# An antibody Fv against the bS18 alanine N-acetyltransferase

The starting design is an antibody Fv set against a bacterial enzyme, [ribosomal protein bS18]-alanine N-acetyltransferase.

Target: MTPSDVPEVARIETTAFSTPWSEETFNSLLKRSGVELWVAEWGDELAAYAILWKVLDEGELANIAVRCDLRGRGIGSGLLSRMLEVAEDSGVRSLYLEVRESNGLAREMYARRGFHEIGVRKGYYEGPREDARVLKKSLAGA

Starting design: VH: QITLKESGPTLVKPTQTLTLTCTVSGFSLSYYAVHWIRQPPGKALEWLGVIYHRGDPAYNAAFMSRLTITKDNSKNQVVLTMNNMDPVDTATYYCARSGGILFYLDYWGQGTLVTVSS VL: DIQMTQSPSSLSASVGDRVTITCKASQDINDLVAWYQQKPGKAPKLLIYDASKRYTGVPDRFSGSGYGTDFTFTISSLQPEDIATYFCQQYYTNFLTFGQGTKLEIK

Residues are numbered sequentially along each chain. Heavy-chain CDR-H3 lies across the target strands bearing E58, E60 and Y96, while CDR-H1 meets target L29 and W53, and CDR-H2 reaches target E13, W21 and Y124. Light-chain residues cover the target stretches L56 to E58 and I118 to K122. Every structure here, and every gain, loss or tie, is computed rather than measured. Each round mutates the template, meaning the best design so far.

Round 1. Heavy-chain R54->I makes predicted binding weaker. The arginine forms a salt bridge with target E13, rests against F17, and hydrogen-bonds to N63 and the T19 backbone. Isoleucine cannot supply those polar contacts, a likely cause, although the variant has no reliable pose to inspect.

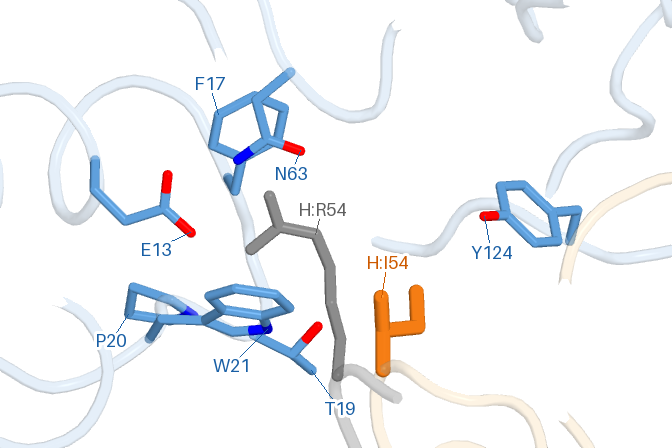
Heavy-chain R54->I near target E13, F17, T19 and N63, with the old side chain gray, the new one orange and target residues blue. The close-ups each come from a single predicted structure, whose polar contacts are dashed; the discussion ignores those that don't recur across predictions.

Round 2. With heavy-chain S28->K, computed binding goes down. This CDR-H1 serine has no lasting contact with the target, and the variant cannot be placed with confidence, so the contacts do not explain the loss.

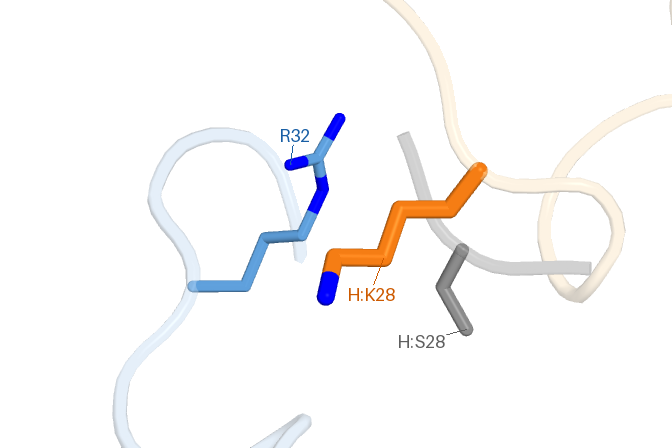
Heavy-chain S28->K beside target R32.

Round 3. Heavy-chain Y31->Q gives stronger predicted binding and enters the template. In CDR-H1, the tyrosine lies against target L29 and W53. Glutamine keeps only W53, which heavy-chain H53 now also touches. The slimmer side chain may let the neighboring loop settle closer.

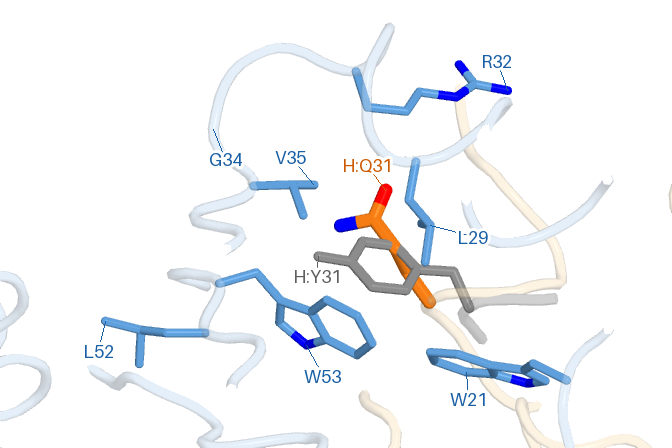
Heavy-chain Y31->Q with target L29, R32, V35 and W53.

Round 4. Heavy-chain I101->D sends computed binding sharply down. This CDR-H3 isoleucine nestles among target E60, Y96, L97 and E98, while its backbone hydrogen-bonds to E60 and R121. The variant's pose is uncertain, but aspartate would give up nonpolar contact and put a negative charge near the glutamates.

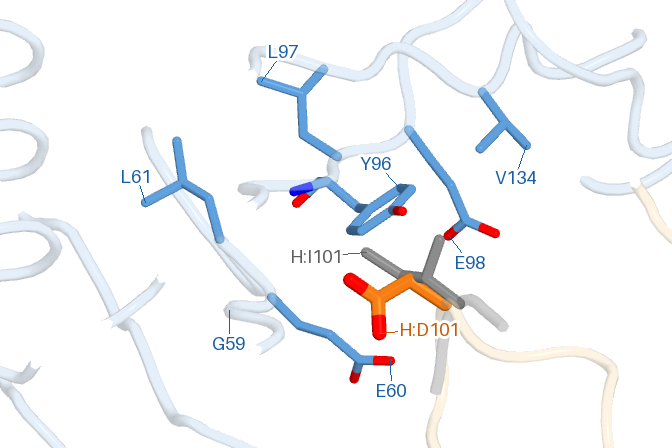
Heavy-chain I101->D, laid onto the earlier design's pose, among target E60, Y96, L97 and E98.

Round 5. With light-chain Y91->H, computed binding goes up, and the mutation is kept. In the current template this CDR-L3 tyrosine only grazes target R121, whereas the histidine's backbone hydrogen-bonds to it. Heavy-chain L102 also gains contact with target E58 and E60, and heavy-chain Y104 with target V55. The benefit may therefore be indirect, with a smaller ring helping CDR-H3 seat itself.

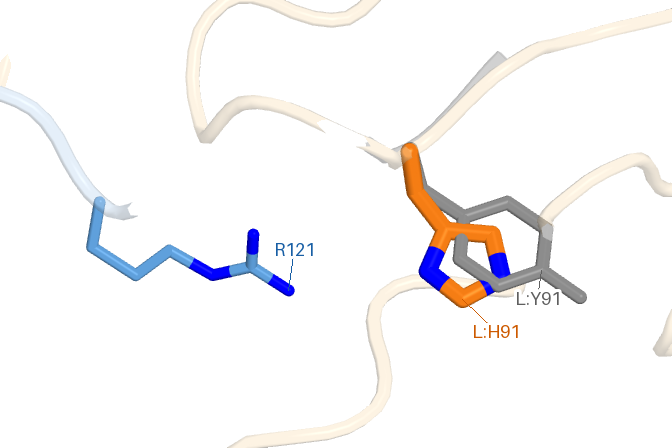
Light-chain Y91->H beside target R121.

Round 6. Heavy-chain F27->Y leaves predicted binding about the same, so the template stands. Either ring in CDR-H1 merely brushes target R32, and the added hydroxyl finds no target partner. Heavy-chain R54 picks up a hydrogen bond to the target T19 backbone without evident benefit.

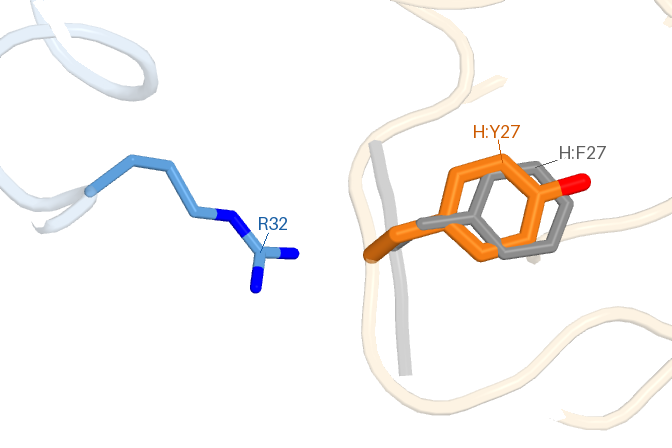
Heavy-chain F27->Y beside target R32.

Round 7. Heavy-chain Q31->Y makes predicted binding much weaker. The restored tyrosine keeps target W53, adds L29 and R32, and hydrogen-bonds to S28. Elsewhere, however, heavy-chain H53, L102 and Y104 lose their packing against target W53, E60 and V55, respectively. As round 3 suggests, a bulky ring here may make its own contacts at the expense of other loops.

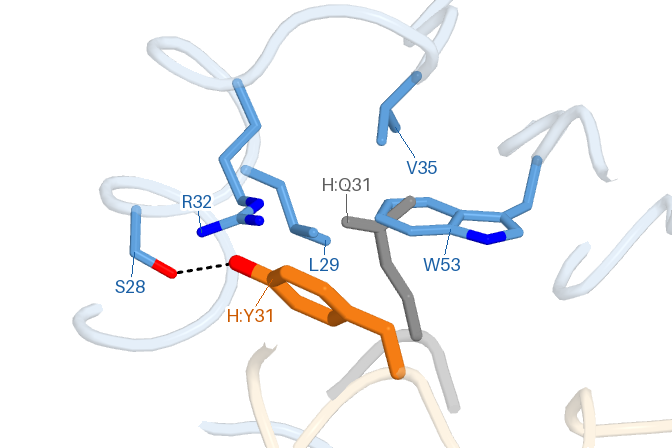
Heavy-chain Q31->Y with target S28, L29, R32 and W53.

Round 8. After heavy-chain G100->R, computed binding goes down steeply. The CDR-H3 glycine offers just a backbone hydrogen bond to target E60. Arginine reaches A62 and forms salt bridges with E60 and E98, but the backbone bonds from heavy-chain positions 100 and 101 to E60 disappear, and heavy-chain D56 lets go of target T19. Fitting in so long a side chain seems to cost more than the charge pairing returns.

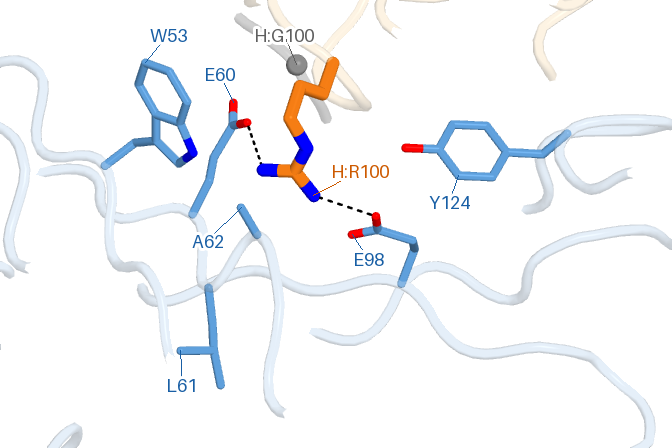
Heavy-chain G100->R with target W53, E60, A62 and E98.

Round 9. Heavy-chain Y52->L yields weaker predicted binding. Both side chains at this CDR-H2 position lie against target Y124, so the contacts show no clear cause. An aromatic ring may simply match that tyrosine better than branched leucine does.

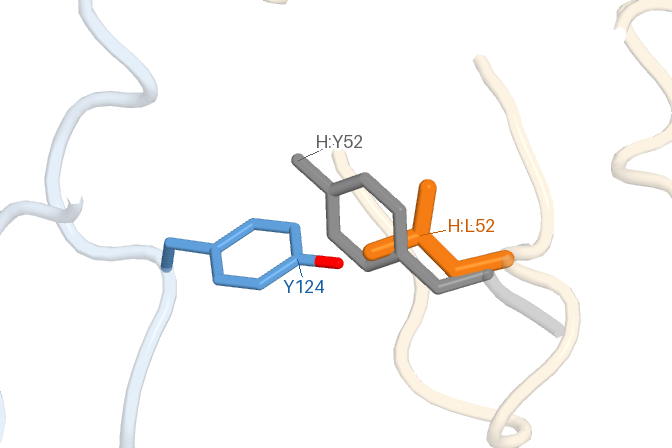
Heavy-chain Y52->L beside target Y124.

Round 10. With heavy-chain L102->Y, predicted binding is far weaker. The CDR-H3 leucine fits against target E58, E60 and Y96, with a backbone hydrogen bond to E60, while tyrosine only skims E58. Light-chain N30 also loses its bond to target I118, and light-chain Y49 its contact with target L56. The ring is probably too large for the site.

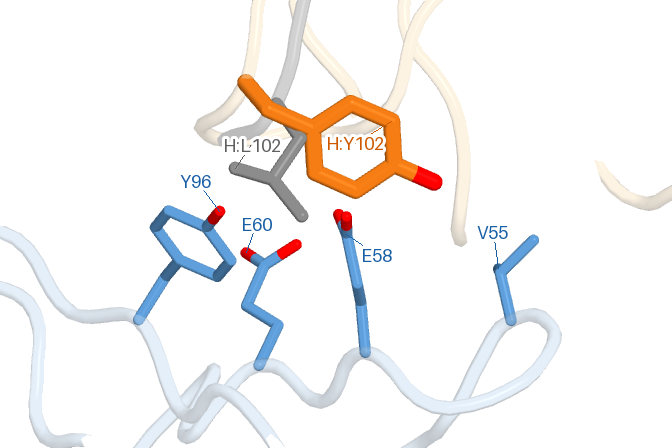
Heavy-chain L102->Y with target V55, E58, E60 and Y96.

Round 11. Heavy-chain R54->Y takes computed binding a long way down. Arginine's contacts with target E13, F17 and N63 give way to a ring lying against W21, W53 and Y124 and hydrogen-bonding to R121 and Y124. The Fv shifts, and these new partners apparently cannot make up for the lost salt bridge and original seating.

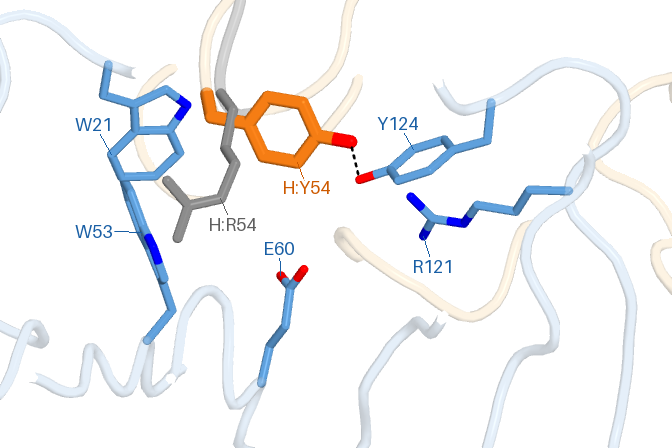
Heavy-chain R54->Y, with the old binder laid onto the new pose, near target W21, W53, R121 and Y124.

Round 12. Heavy-chain R54->G leaves predicted binding much weaker. Glycine gives up target E13, F17 and N63 and scarcely reaches W21, while heavy-chain D56 loses target T19. Since removing the side chain also hurts, the earlier losses here probably reflect the missing arginine more than crowding by its replacements.

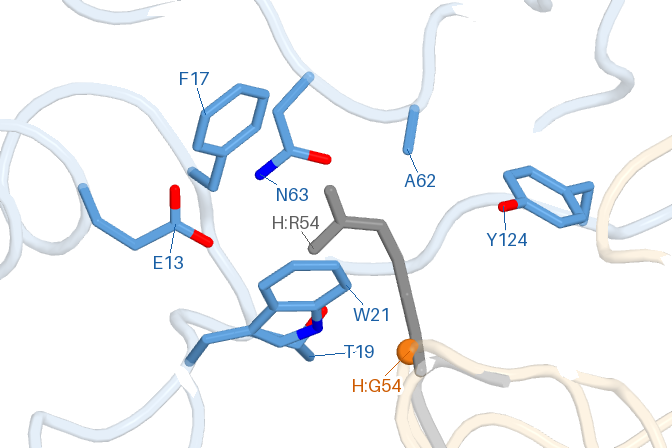
Heavy-chain R54->G with target E13, F17, W21 and N63.

Round 13. With light-chain Y49->D, computed binding goes down. This framework tyrosine covers target L56 and E58 and hydrogen-bonds to D57. Aspartate loses those contacts and brings a negative charge near E58, probably a repulsive pairing. Heavy-chain L102 and Y104 lose some packing too.

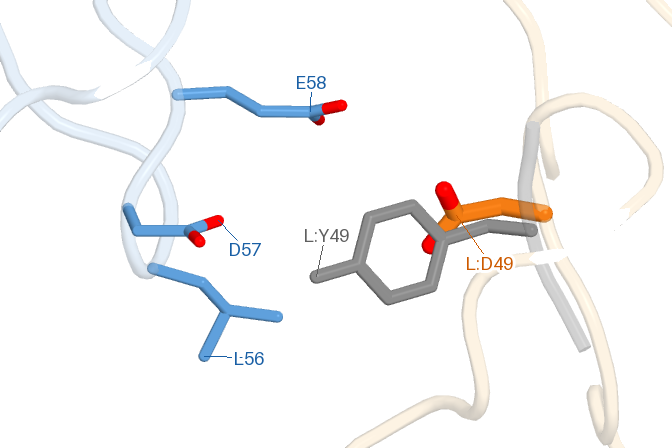
Light-chain Y49->D with target L56, D57 and E58.

Round 14. Heavy-chain I101->Y gives far weaker predicted binding. Tyrosine retains isoleucine's partners and adds packing and hydrogen bonds at target L61 and A62. Yet heavy-chain L102 stops packing against target E60, and light-chain D31 loses its salt bridge to target K136. The local contacts do not explain the drop, though the extra bulk may strain the wider interface.

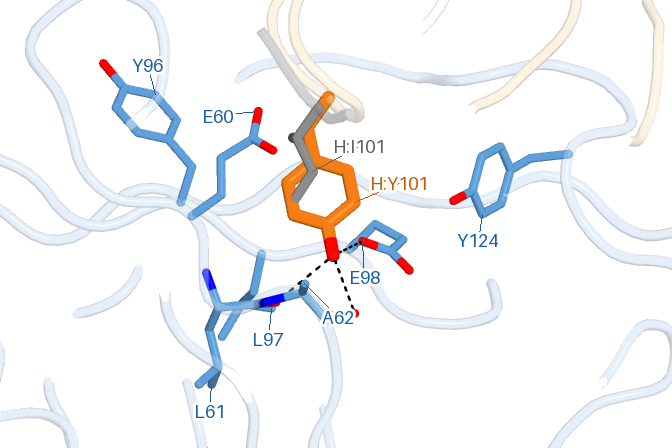
Heavy-chain I101->Y among target E60, L61, A62, Y96 and E98.

Round 15. With heavy-chain S30->L/G100->V, computed binding goes up, and both mutations join the template. In CDR-H1, leucine settles against target W21, T25 and L29, which serine hardly reaches. In CDR-H3, valine adds contact with target W53 and preserves the backbone bond to E60. Heavy-chain Q31 gains target R32 and V35, while heavy-chain H53 and R54 lose target W53 and N63, respectively. Added nonpolar contact plausibly helps, but neither mutation can be credited alone.

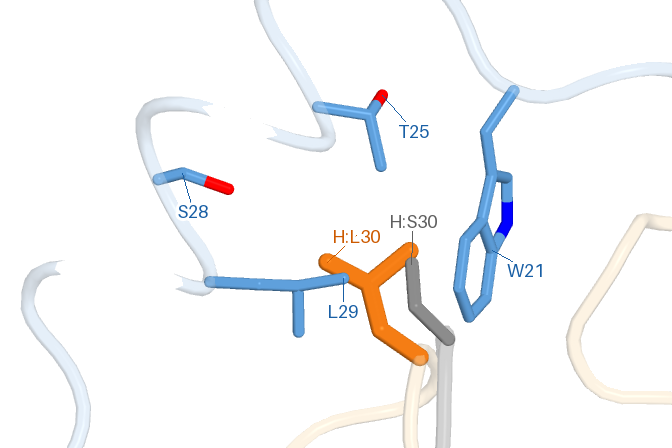
Heavy-chain S30->L with target W21, T25, S28 and L29.

Round 16. Heavy-chain R54->M/light-chain F95->Q makes predicted binding much weaker. Methionine lies against target W21 and W53 but loses arginine's contacts with E13, F17 and T19. In CDR-L3, glutamine touches target K122 as phenylalanine does. Earlier rounds point to the lost arginine, although the two effects cannot be separated here.

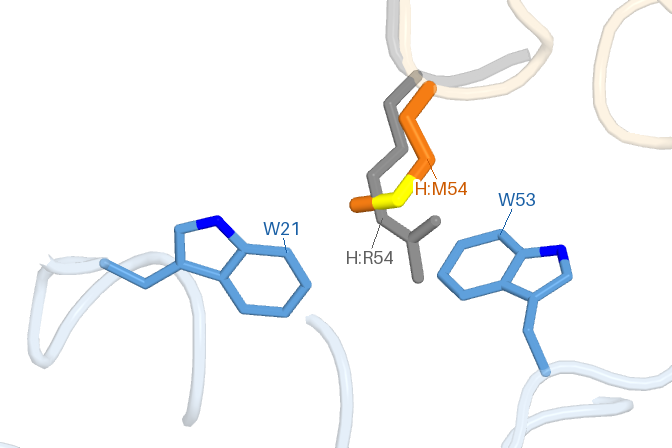
Heavy-chain R54->M, with the old binder laid onto the new pose, near target W21 and W53.

The best design is the round 15 template, carrying heavy-chain S30->L/Y31->Q/G100->V and light-chain Y91->H. Its predicted binding is far stronger than the starting design's, and its interface is modelled with confidence.

Final design: VH: QITLKESGPTLVKPTQTLTLTCTVSGFSLLQYAVHWIRQPPGKALEWLGVIYHRGDPAYNAAFMSRLTITKDNSKNQVVLTMNNMDPVDTATYYCARSGVILFYLDYWGQGTLVTVSS VL: DIQMTQSPSSLSASVGDRVTITCKASQDINDLVAWYQQKPGKAPKLLIYDASKRYTGVPDRFSGSGYGTDFTFTISSLQPEDIATYFCQQHYTNFLTFGQGTKLEIK

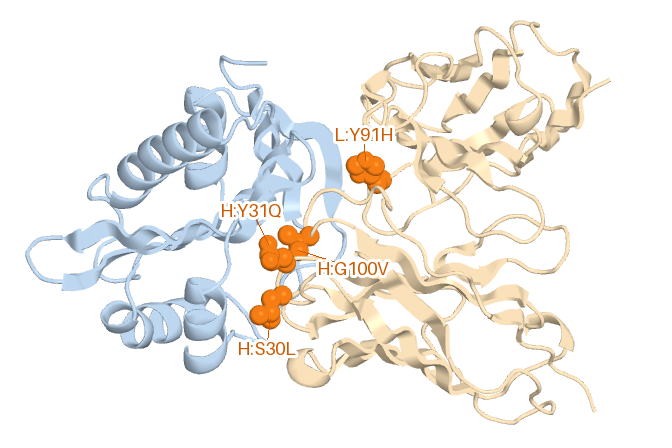
The final complex, with the target pale blue, the binder pale orange and side chains that differ from the start as orange spheres.

The predictions favor a binder whose CDR-H3 backbone hydrogen-bonds to target E60, supported by modestly sized nonpolar side chains: heavy-chain I101 and L102, plus V100, which is tested only together with L30 in CDR-H1. In CDR-H2 they favor arginine at heavy-chain 54, paired with target E13, and tyrosine over leucine at 52. They also prefer glutamine at heavy-chain 31, histidine at light-chain 91 and tyrosine at light-chain 49.

They disfavor aspartate at heavy-chain 101 or light-chain 49, where the target is already acidic. On the heavy-chain side they also disfavor lysine at 28, arginine at 100, and tyrosine at 31, 101 or 102. A larger side chain can gain contacts of its own while predicted binding gets weaker, so judge each mutation by what happens across the whole interface.